# Antibody variants against an Ignatzschineria DUF3221 protein

The target is a DUF3221 domain-containing protein from Ignatzschineria.

Target sequence: MKKLMLIGSTLLLLAGCATGLEDGLGSYSGKGKVVSIVMNEEGNSEIDVETADKKHIPVIVSGEATVYPGQEVSIKRNSRGFGSVTAL

Starting antibody Fv, numbered sequentially along each chain: VH: QVQLQQSGPRLVRPSQTLSLTCAISGDSVTRSSVFWSWIRQSPSRGLEWLGRTRYFSSWFNYYAVSVKSRITVNPDTSRNQFTLQLNSVTPEDTALYYCARSYNNSEDDDYLDYWGQGTLVTVSS VL: QSALTQPASVSGSPGQSITISCTGTSSEVEDLGSVSWYQQHPDKAPKVLLYDVSKRPSGVSSRFSGSKSGNTASLTISGLQAEDQADYHCSSVTDSGNLVFGGGTKLTVL

Here is the predicted structure of the unmutated complex.
Amino acid sequence: MKKLMLIGSTLLLLAGCATGLEDGLGSYSGKGKVVSIVMNEEGNSEIDVETADKKHIPVIVSGEATVYPGQEVSIKRNSRGFGSVTAL
Amino acid sequence: QVQLQQSGPRLVRPSQTLSLTCAISGDSVTRSSVFWSWIRQSPSRGLEWLGRTRYFSSWFNYYAVSVKSRITVNPDTSRNQFTLQLNSVTPEDTALYYCARSYNNSEDDDYLDYWGQGTLVTVSS
Amino acid sequence: QSALTQPASVSGSPGQSITISCTGTSSEVEDLGSVSWYQQHPDKAPKVLLYDVSKRPSGVSSRFSGSKSGNTASLTISGLQAEDQADYHCSSVTDSGNLVFGGGTKLTVL
């Protein structure tokens, strides 16, 4: 079975086979590197973290972020995206 | 002010696909702090959440186990709307369908603060 | 059967207080976290009354209050009024981020 070829060439062409990756955020704990930080309209920070296997883990943290882009971090996130991002 | 306006057919034949649209004004379908839900209501089952979509770096869908094999919720950013697609309907899918926004501003906030007007869909021959 | 159990009906007289319960009955809602309550009058969409157990959105009367003990949440309506006659629904979020509703409670004001 070809795992990622369908996503790499035509991103949304064959979404059916990748359903496990697009179902809900899921709870997550792990490590990665901060890619971006954006403060939303509610005053919370939306942080994108890239894992060693190149997956992107979005996290919402309360208030102003205490980390910065490029920093190695630990993540704890619930299934709705809310959690913590802590410097290593 | 956020408003949700529903549209779509009110009569669908068994085995066909039910398709409904929810148009959003006063907010963006890509607002990362909210979810966009479909709910239905029938006398026998009451309120039943079917699924929701949300944008946060990419699109994520959450589907009720009871309909997961048949449902798709699709956002449309160019029209600022989202759709319900429910495949292979039976008379048991006859219900009043609502779209709604749910607010996710903290770990503990997740409630449906704006609702569409409702669309009664009948599934029969 | 609903993952959240509510009584099918309750009744009260004007001026009284009544309480509607909402109990988690499946493993996915065993430890009720965030509970919300909706009021629904005939032929209208539901309207949120409470979220996160006891918080009131702007414009909702302080006669509506909420609490939780163990795996049971409660909506209390004090100073019952005729316009409180409606259906009441509780809702919660599962660990997977899905929403669930209770079966609903019809409140009759006598």
């Amino acid at each position: 079975m070809k795992k990622l070829m369908l996503i790499g060439s035509t991103l949304l062409l064959l979404a059916g086979c990748a359903t496990g990756l697009e179902d809900g955020l899921g709870s997550y704990s792990g490590k990665g590197k901060v890619v971006s930080i954006v403060m939303n309209e509610e005053g919370n920070s939306e942080i994108d973290v890239e894992t060693a296997d190149k997956k992107h883990i979005p996290v919402i943290v309360s208030g102003e972020a205490t980390v910065y882009p490029g920093q190695e971090v630990s993540i704890k996130r619930n299934s709705r995206g809310f959690g913590s991002v802590t410097a290593l | 002010q956020v408003q949700l306006q529903q549209s779509g057919p009110r009569l669908v034949r068994p085995s066909q696909t039910l398709s409904l649209t929810c148009a959003i004004s006063g907010d963006s379908v890509t607002r990362s702090s909210v979810f966009w839900s479909w709910i239905r209501q029938s006398p026998s089952r009451g309120l039943e959440w079917l699924g929701r979509t949300r944008y946060f770096s990419s699109w994520f869908n959450y589907y009720a186990v009871s309909v997961k094999s048949r449902i798709t919720v699709n956002p449309d950013t160019s029209r600022n709307q989202f759709t319900l697609q429910l495949n292979s309907v039976t008379p048991e899918d006859t219900a009043l369908y609502y779209c709604a926004r749910s607010y996710n501003n903290s770990e503990d906030d997740d409630y449906l603060d704006y609702w569409g007007q409702g669309t009664l869909v009948t599934v029969s021959s | 059967q609903s993952a959240l159990t509510q009584p099918a009906s309750v009744s009260g007289s004007p001026g009284q207080s009544i309480t509607i319960s909402c109990t988690g009955t499946s493993s996915e809602v065993e430890d009720l976290g965030s509970v919300s309550w909706y009021q629904q009058h005939p032929d209208k969409a539901p309207k949120v009354l409470l979220y996160d157990v006891s918080k009131r959105p702007s414009g909702v009367s302080s006669r509506f209050s909420g609490s939780k003990s163990g795996n049971t949440a409660s909506l209390t309506i004090s100073g019952l009024q005729a316009e409180d006659q409606a259906d009441y629904h509780c809702s919660s979020v599962t660990d997977s981020g899905n929403l669930v509703f209770g079966g609903g409670t019809k409140l009759t004001v006598l």

All structures and binding effects described here are computed, and none is measured.

## Heavy Asn105→Pro

Q: Does heavy Asn105→Pro cost us anything in binding?

A: No, it gains predicted binding and becomes the running best. In CDR-H3, heavy Asn105 makes a backbone hydrogen bond to target Asn44. Proline keeps that bond and also rests against target Glu42. The added contact may explain the gain, and proline's ring may also steady the loop.

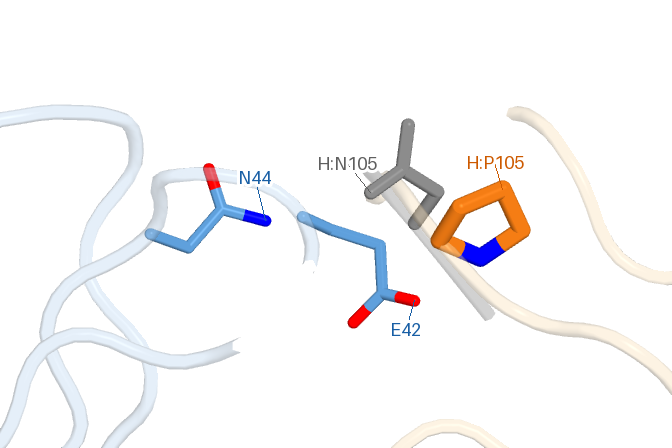
Heavy Asn105→Pro beside target Glu42 and Asn44, with the old side chain gray, the new one orange and target residues blue. Dashes in these pictures mark polar contacts in a single prediction; the text follows the consensus of the predictions, so the two can differ.

## Heavy Asn104→Asp

Q: Could you let me know whether heavy Asn104→Asp is likely to hurt the interaction?

A: Yes, it is predicted to hurt badly, and the running best stands. This CDR-H3 asparagine only grazes target Arg80 and Phe82. With aspartate, the complex cannot be modelled reliably, so there are no new contacts to inspect. Although an acid near arginine looks attractive, burying a charge beside the phenylalanine ring may be costly.

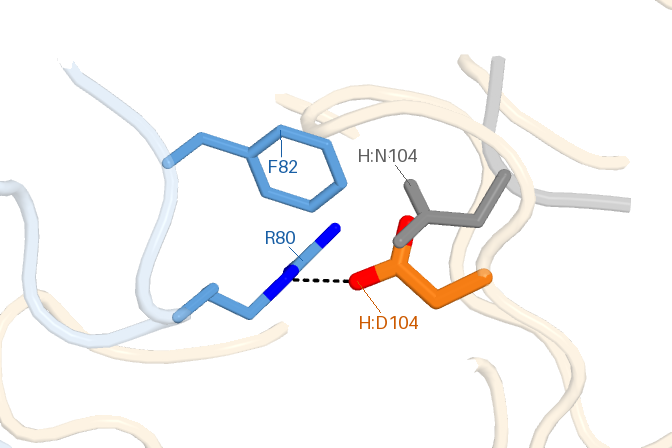
Heavy Asn104→Asp with target Arg80 and Phe82.

## Heavy Phe60→Tyr

Q: True or false: heavy Phe60→Tyr makes the antibody a weaker binder.

A: False, it is predicted to bind more strongly and becomes the running best. In CDR-H2, the phenylalanine lies against target Leu25 and Pro58. With tyrosine the antibody shifts its seating: the ring meets target Gly24 and Leu25, and heavy Phe56 now reaches that leucine too. The new hydroxyl shows no hydrogen bond to the target, so the benefit may come from the rearranged packing.

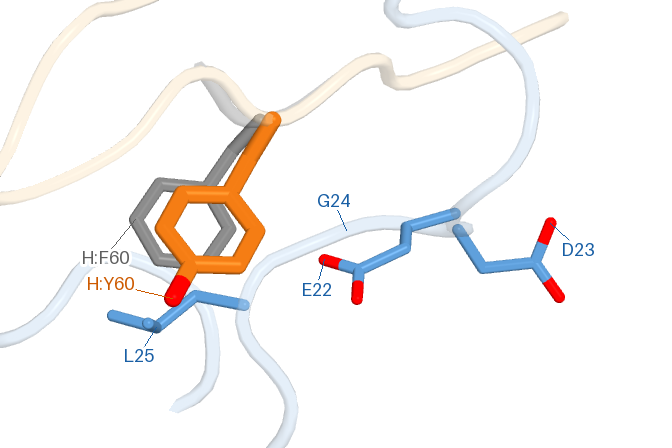
Heavy Phe60→Tyr, with the old binder overlaid on the new pose, beside target Glu22, Asp23, Gly24 and Leu25.

## Heavy Phe56→Val

Q: Could you say whether heavy Phe56→Val is a favourable change?

A: No, it is computed to be unfavourable against the running best and is dropped. This CDR-H2 phenylalanine spans target Leu25, Glu46, Pro58, Val59, Ile60 and Gly81, of which valine reaches only Pro58 and Ile60. Other contacts go too, including the salt bridge from heavy Arg31 to target Glu41. Valine is probably too short for this largely hydrophobic patch.

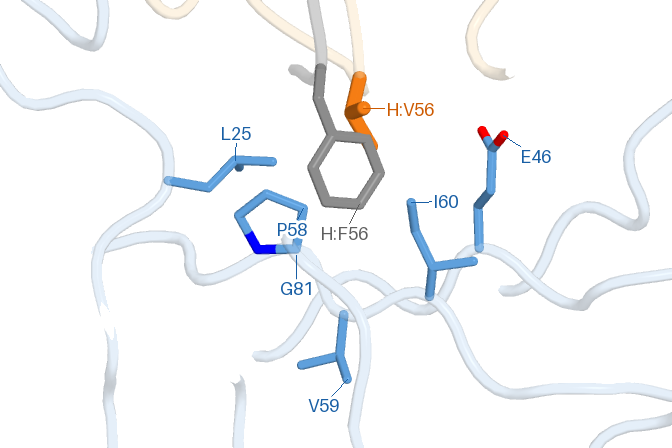
Heavy Phe56→Val with target Leu25, Glu46, Pro58, Val59, Ile60 and Gly81.

## Heavy Tyr103→Leu

Q: Tell me plainly whether heavy Tyr103→Leu helps or harms binding.

A: It harms predicted binding severely, so tyrosine stays. From CDR-H3, heavy Tyr103 both presses against target Glu42 and hydrogen-bonds to it. The leucine mutant yields no trustworthy arrangement on the target. Leucine's side chain cannot donate a hydrogen bond, which may be part of the problem.

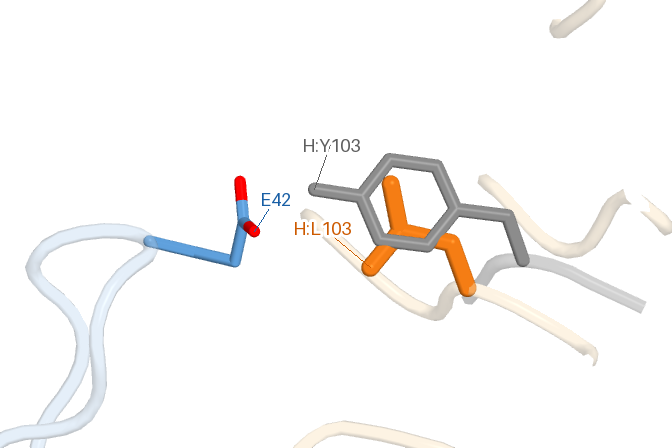
Heavy Tyr103→Leu with target Glu42.

## Heavy Tyr103→His

Q: Does heavy Tyr103→His cost us any binding?

A: Yes, much predicted binding is lost, and the running best is unchanged. Again no dependable complex emerges. Histidine is aromatic and can donate a hydrogen bond, so those properties alone seem insufficient. Engaging target Glu42 may take tyrosine's particular length and hydroxyl position.

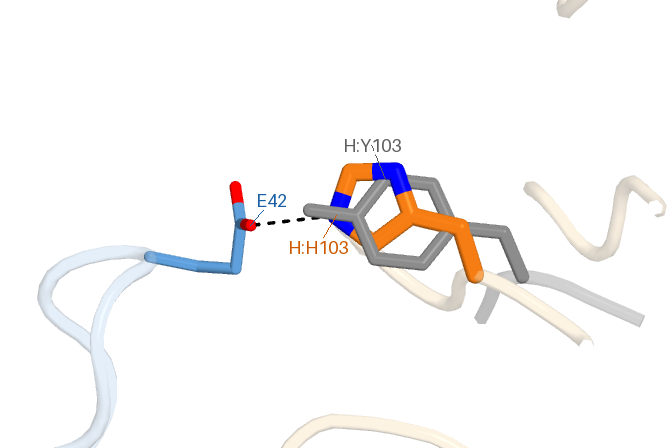
Heavy Tyr103→His with target Glu42.

## Heavy Asp110→Glu and light Asp95→Leu

Q: Are heavy Asp110→Glu and light Asp95→Leu together likely to hurt the interaction?

A: Yes, the predicted harm is large, and neither is kept. Heavy Asp110 in CDR-H3 sits against target Arg80 in a salt bridge, while light Asp95 in CDR-L3 makes a backbone hydrogen bond to target Ser79. The mutant cannot be placed with confidence. A longer acid might misalign the bridge, or leucine might disturb its loop, but this pair does not separate the causes.

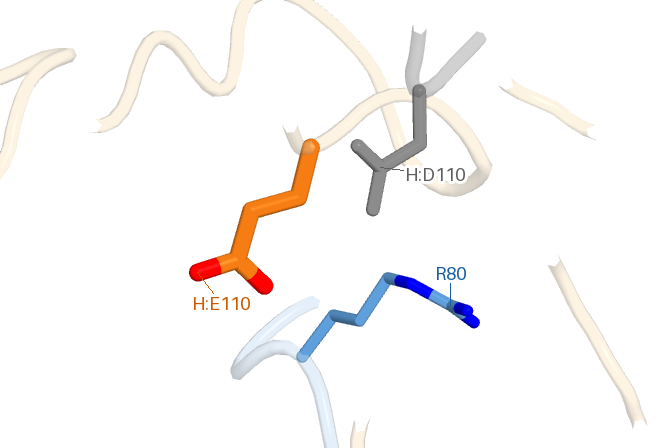
Heavy Asp110→Glu with target Arg80.

## Heavy Asn104→Val and light Glu28→Asp

Q: True or false: heavy Asn104→Val with light Glu28→Asp weakens binding.

A: False, modelled binding strengthens, and both join the running best. Where asparagine only brushes target Arg80 and Phe82, valine settles against the phenylalanine ring. Heavy Glu107 also gains a hydrogen bond to target Asn78. Light position 28, in CDR-L1, has no lasting target contact with either acid. A nonpolar preference at heavy 104 would fit both this result and the aspartate mutant, although neither replacement here is tested alone.

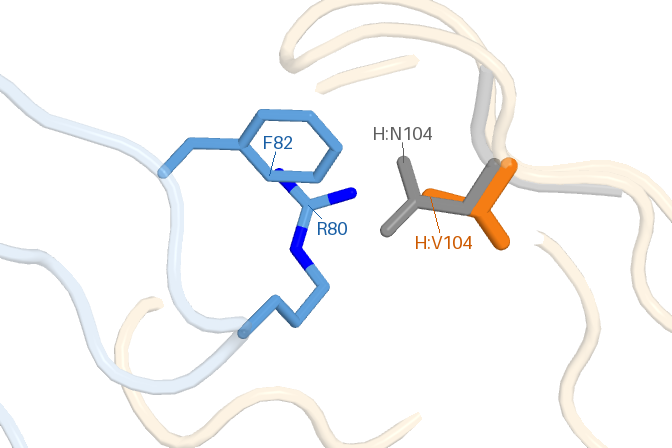
Heavy Asn104→Val with target Arg80 and Phe82.

## Heavy Phe56→Leu

Q: Would you call heavy Phe56→Leu a favourable change?

A: Yes, the prediction is favourable, and this mutant becomes the running best. Leucine retains target Glu46, Pro58 and Ile60 while giving up target Leu25 and Val59. Nearby, heavy Asn61 picks up target Gly20, and heavy Ser57 leaves target Pro58. The contacts do not readily explain the gain. Leucine may fit more comfortably than the flat ring while offering the reach that valine lacks.

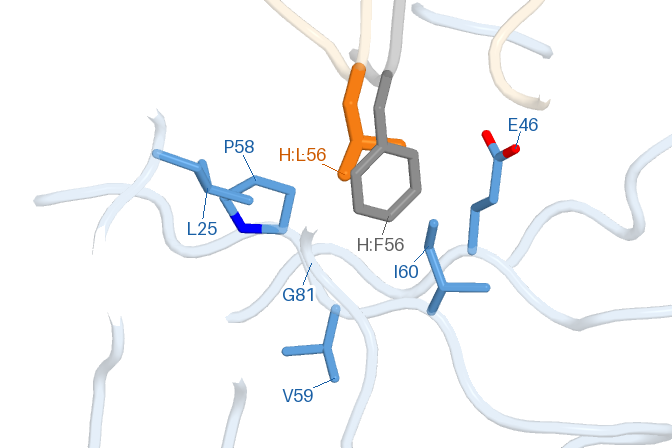
Heavy Phe56→Leu with target Leu25, Glu46, Pro58, Val59, Ile60 and Gly81.

## Light Asp95→Glu

Q: Plainly, does light Asp95→Glu help or harm?

A: Neither, really: predicted binding is about the same, and aspartate stays. Both acids make the backbone hydrogen bond to target Ser79, which seems to tolerate the longer side chain. Heavy Asn61 loses touch with target Gly20 at no evident cost.

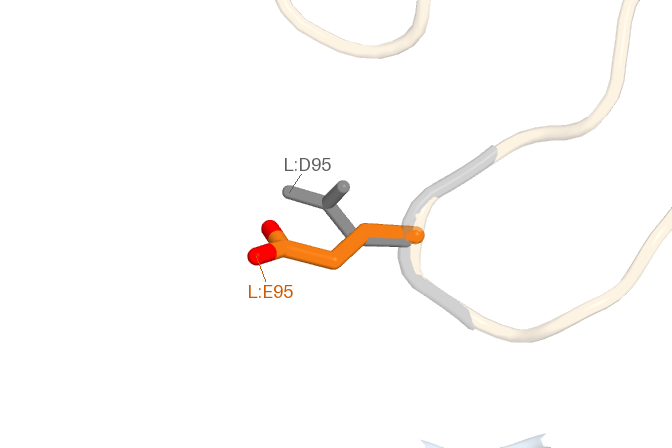
Light Asp95→Glu, with no target residue close enough to be drawn.

## Heavy Ser32→Asn

Q: Does heavy Ser32→Asn cost us anything?

A: Yes, computed binding falls, so the running best keeps serine. In CDR-H1, serine hydrogen-bonds to target Glu46, whereas asparagine merely leans on it. Heavy Leu56 also loses that glutamate, and heavy Asn61 loses target Gly20. A small hydroxyl probably suits the spacing better than a bulkier amide.

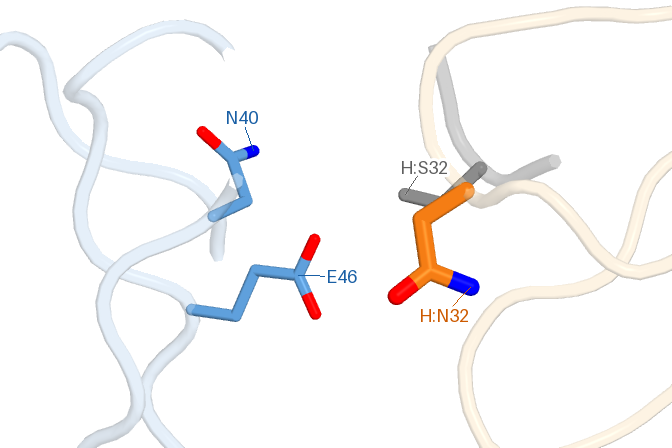
Heavy Ser32→Asn with target Asn40 and Glu46.

## Light Val93→Tyr and light Gly97→Tyr

Q: Could you tell me whether light Val93→Tyr with light Gly97→Tyr is likely to hurt?

A: Yes, the pair is expected to hurt greatly and is discarded. In CDR-L3, light Val93 rests on target Arg80, and light Gly97 makes a backbone hydrogen bond to target Ser79. Light Tyr93 scarcely reaches the arginine, while light Tyr97 touches both target residues but lacks the bond. Light Asp95 also loses its bond to target Ser79, and heavy Val104 leaves target Phe82. One or both rings probably crowd this target loop.

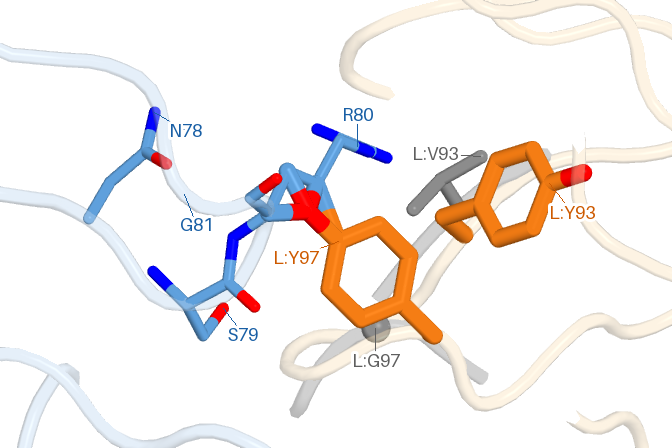
Light Val93→Tyr and Gly97→Tyr, with the old binder overlaid on the new pose, beside target Asn78, Ser79, Arg80 and Gly81.

## Heavy Pro105→Ser and heavy Ser106→Lys

Q: True or false: heavy Pro105→Ser with heavy Ser106→Lys makes a weaker binder.

A: True, it is predicted to be weaker, and neither is carried forward. Heavy Ser105 keeps the backbone bond to target Asn44 but lacks proline's contact with target Glu42. Heavy Ser106 skims target Arg80 and Phe82, whereas lysine finds no consistent partner. New contacts from heavy Trp59 and Tyr60 around target Leu21 and Glu22 do not compensate. Losing proline may matter, though lysine could contribute.

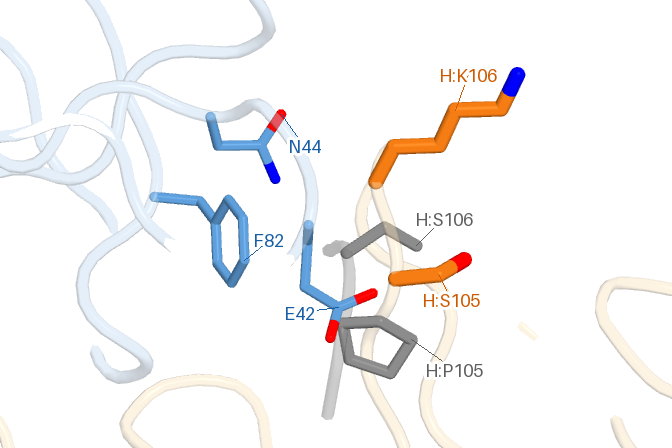
Heavy Pro105→Ser and Ser106→Lys with target Glu42, Asn44 and Phe82.

## Heavy Pro105→Glu

Q: Could you say whether heavy Pro105→Glu is favourable for binding?

A: No, it is modelled as unfavourable, and proline stays. Glutamate preserves both the contact with target Glu42 and the backbone bond to target Asn44. Only heavy Asn61's contact with target Gly20 disappears, so the contacts explain little. Lost loop rigidity or repulsion between the glutamates could be responsible.

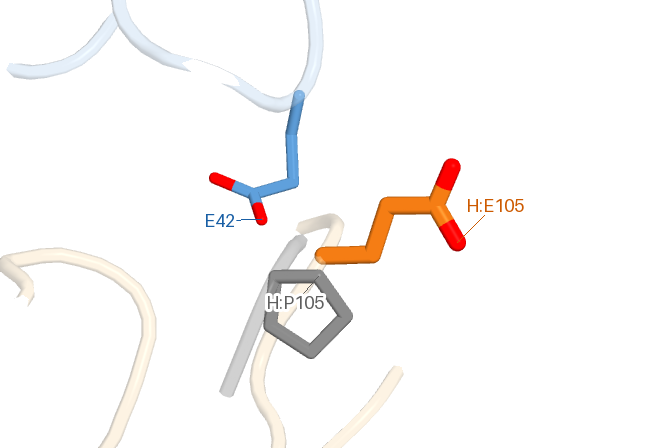
Heavy Pro105→Glu with target Glu42.

## Heavy Tyr55→Phe

Q: Tell me plainly whether heavy Tyr55→Phe helps or harms.

A: Neither, in the prediction, so the running best stands. This CDR-H2 position makes no persistent target contact with either ring, which suggests that the hydroxyl contributes little.

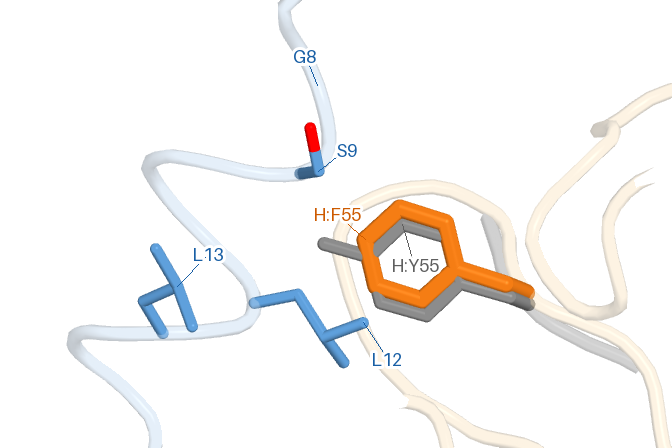
Heavy Tyr55→Phe with target Gly8, Ser9, Leu12 and Leu13.

## Heavy Asp109→Ala

Q: Does heavy Asp109→Ala cost us any binding?

A: No cost; predicted binding holds, though the replacement is not adopted. Aspartate and alanine alike only graze target Arg80 from this CDR-H3 position. Unlike heavy Asp110, this acid forms no salt bridge with the arginine, and its charge appears dispensable.

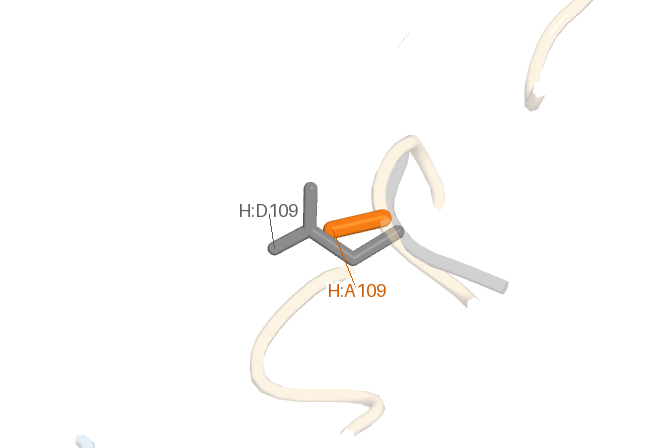
Heavy Asp109→Ala, with no target residue near enough to be drawn.

## Light Pro57→Ala

Q: Is light Pro57→Ala likely to hurt the interaction?

A: No, the computed interaction stays about the same, and the running best is retained. Neither residue holds a target contact from this CDR-L2 position. Heavy Asn61 again parts from target Gly20, suggesting that this contact is marginal.

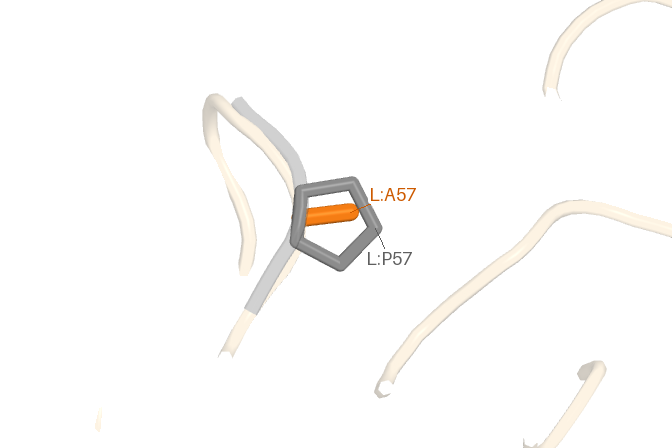
Light Pro57→Ala, with no target residue close enough to be drawn.

## The overall best design

The overall best is the heavy Phe56→Leu mutant, which also carries heavy Phe60→Tyr, Asn104→Val and Asn105→Pro, plus light Glu28→Asp. Its predicted binding is far better than the starting design's, and its interface is modelled with confidence.

Final sequence: VH: QVQLQQSGPRLVRPSQTLSLTCAISGDSVTRSSVFWSWIRQSPSRGLEWLGRTRYLSSWYNYYAVSVKSRITVNPDTSRNQFTLQLNSVTPEDTALYYCARSYVPSEDDDYLDYWGQGTLVTVSS VL: QSALTQPASVSGSPGQSITISCTGTSSDVEDLGSVSWYQQHPDKAPKVLLYDVSKRPSGVSSRFSGSKSGNTASLTISGLQAEDQADYHCSSVTDSGNLVFGGGTKLTVL

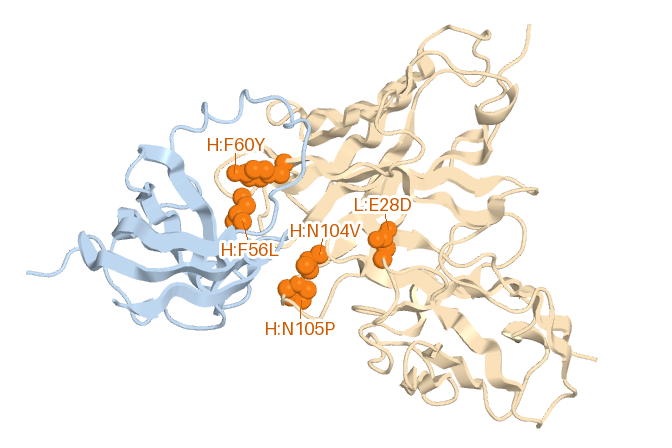
The whole final complex, with the target pale blue, the binder pale orange and side chains that differ from the start as orange spheres.

## What this target wants from a binder

At the target's acidic patch, the predictions favour positive charge and well-placed hydrogen-bond donors. Heavy Arg31 pairs with target Glu41 and Glu42, heavy Ser33 and Tyr103 bond to target Glu42, and heavy Ser32 bonds to target Glu46. Target Arg80 is held by a short acid, heavy Asp110, with heavy Phe35 and light Val93 alongside, while CDR-L3 makes backbone bonds to target Ser79.

For packing, they favour fit over size: leucine at heavy 56 against target Pro58 and Ile60, tyrosine at heavy 60 over target Gly24 and Leu25, and proline at heavy 105 beside target Glu42. Valine at heavy 104 against target Phe82 also looks suitable, though it is tested only in a pair.

The predictions argue against leucine or histidine at heavy 103, acids at heavy 104 or 105, valine at heavy 56 and asparagine at heavy 32. They also disfavour paired tyrosines at light 93 and 97, and glutamate at heavy 110 combined with leucine at light 95. The replacements tried at heavy 55, heavy 109 and light 57, where target contact is faint or absent, leave predicted binding about where it is.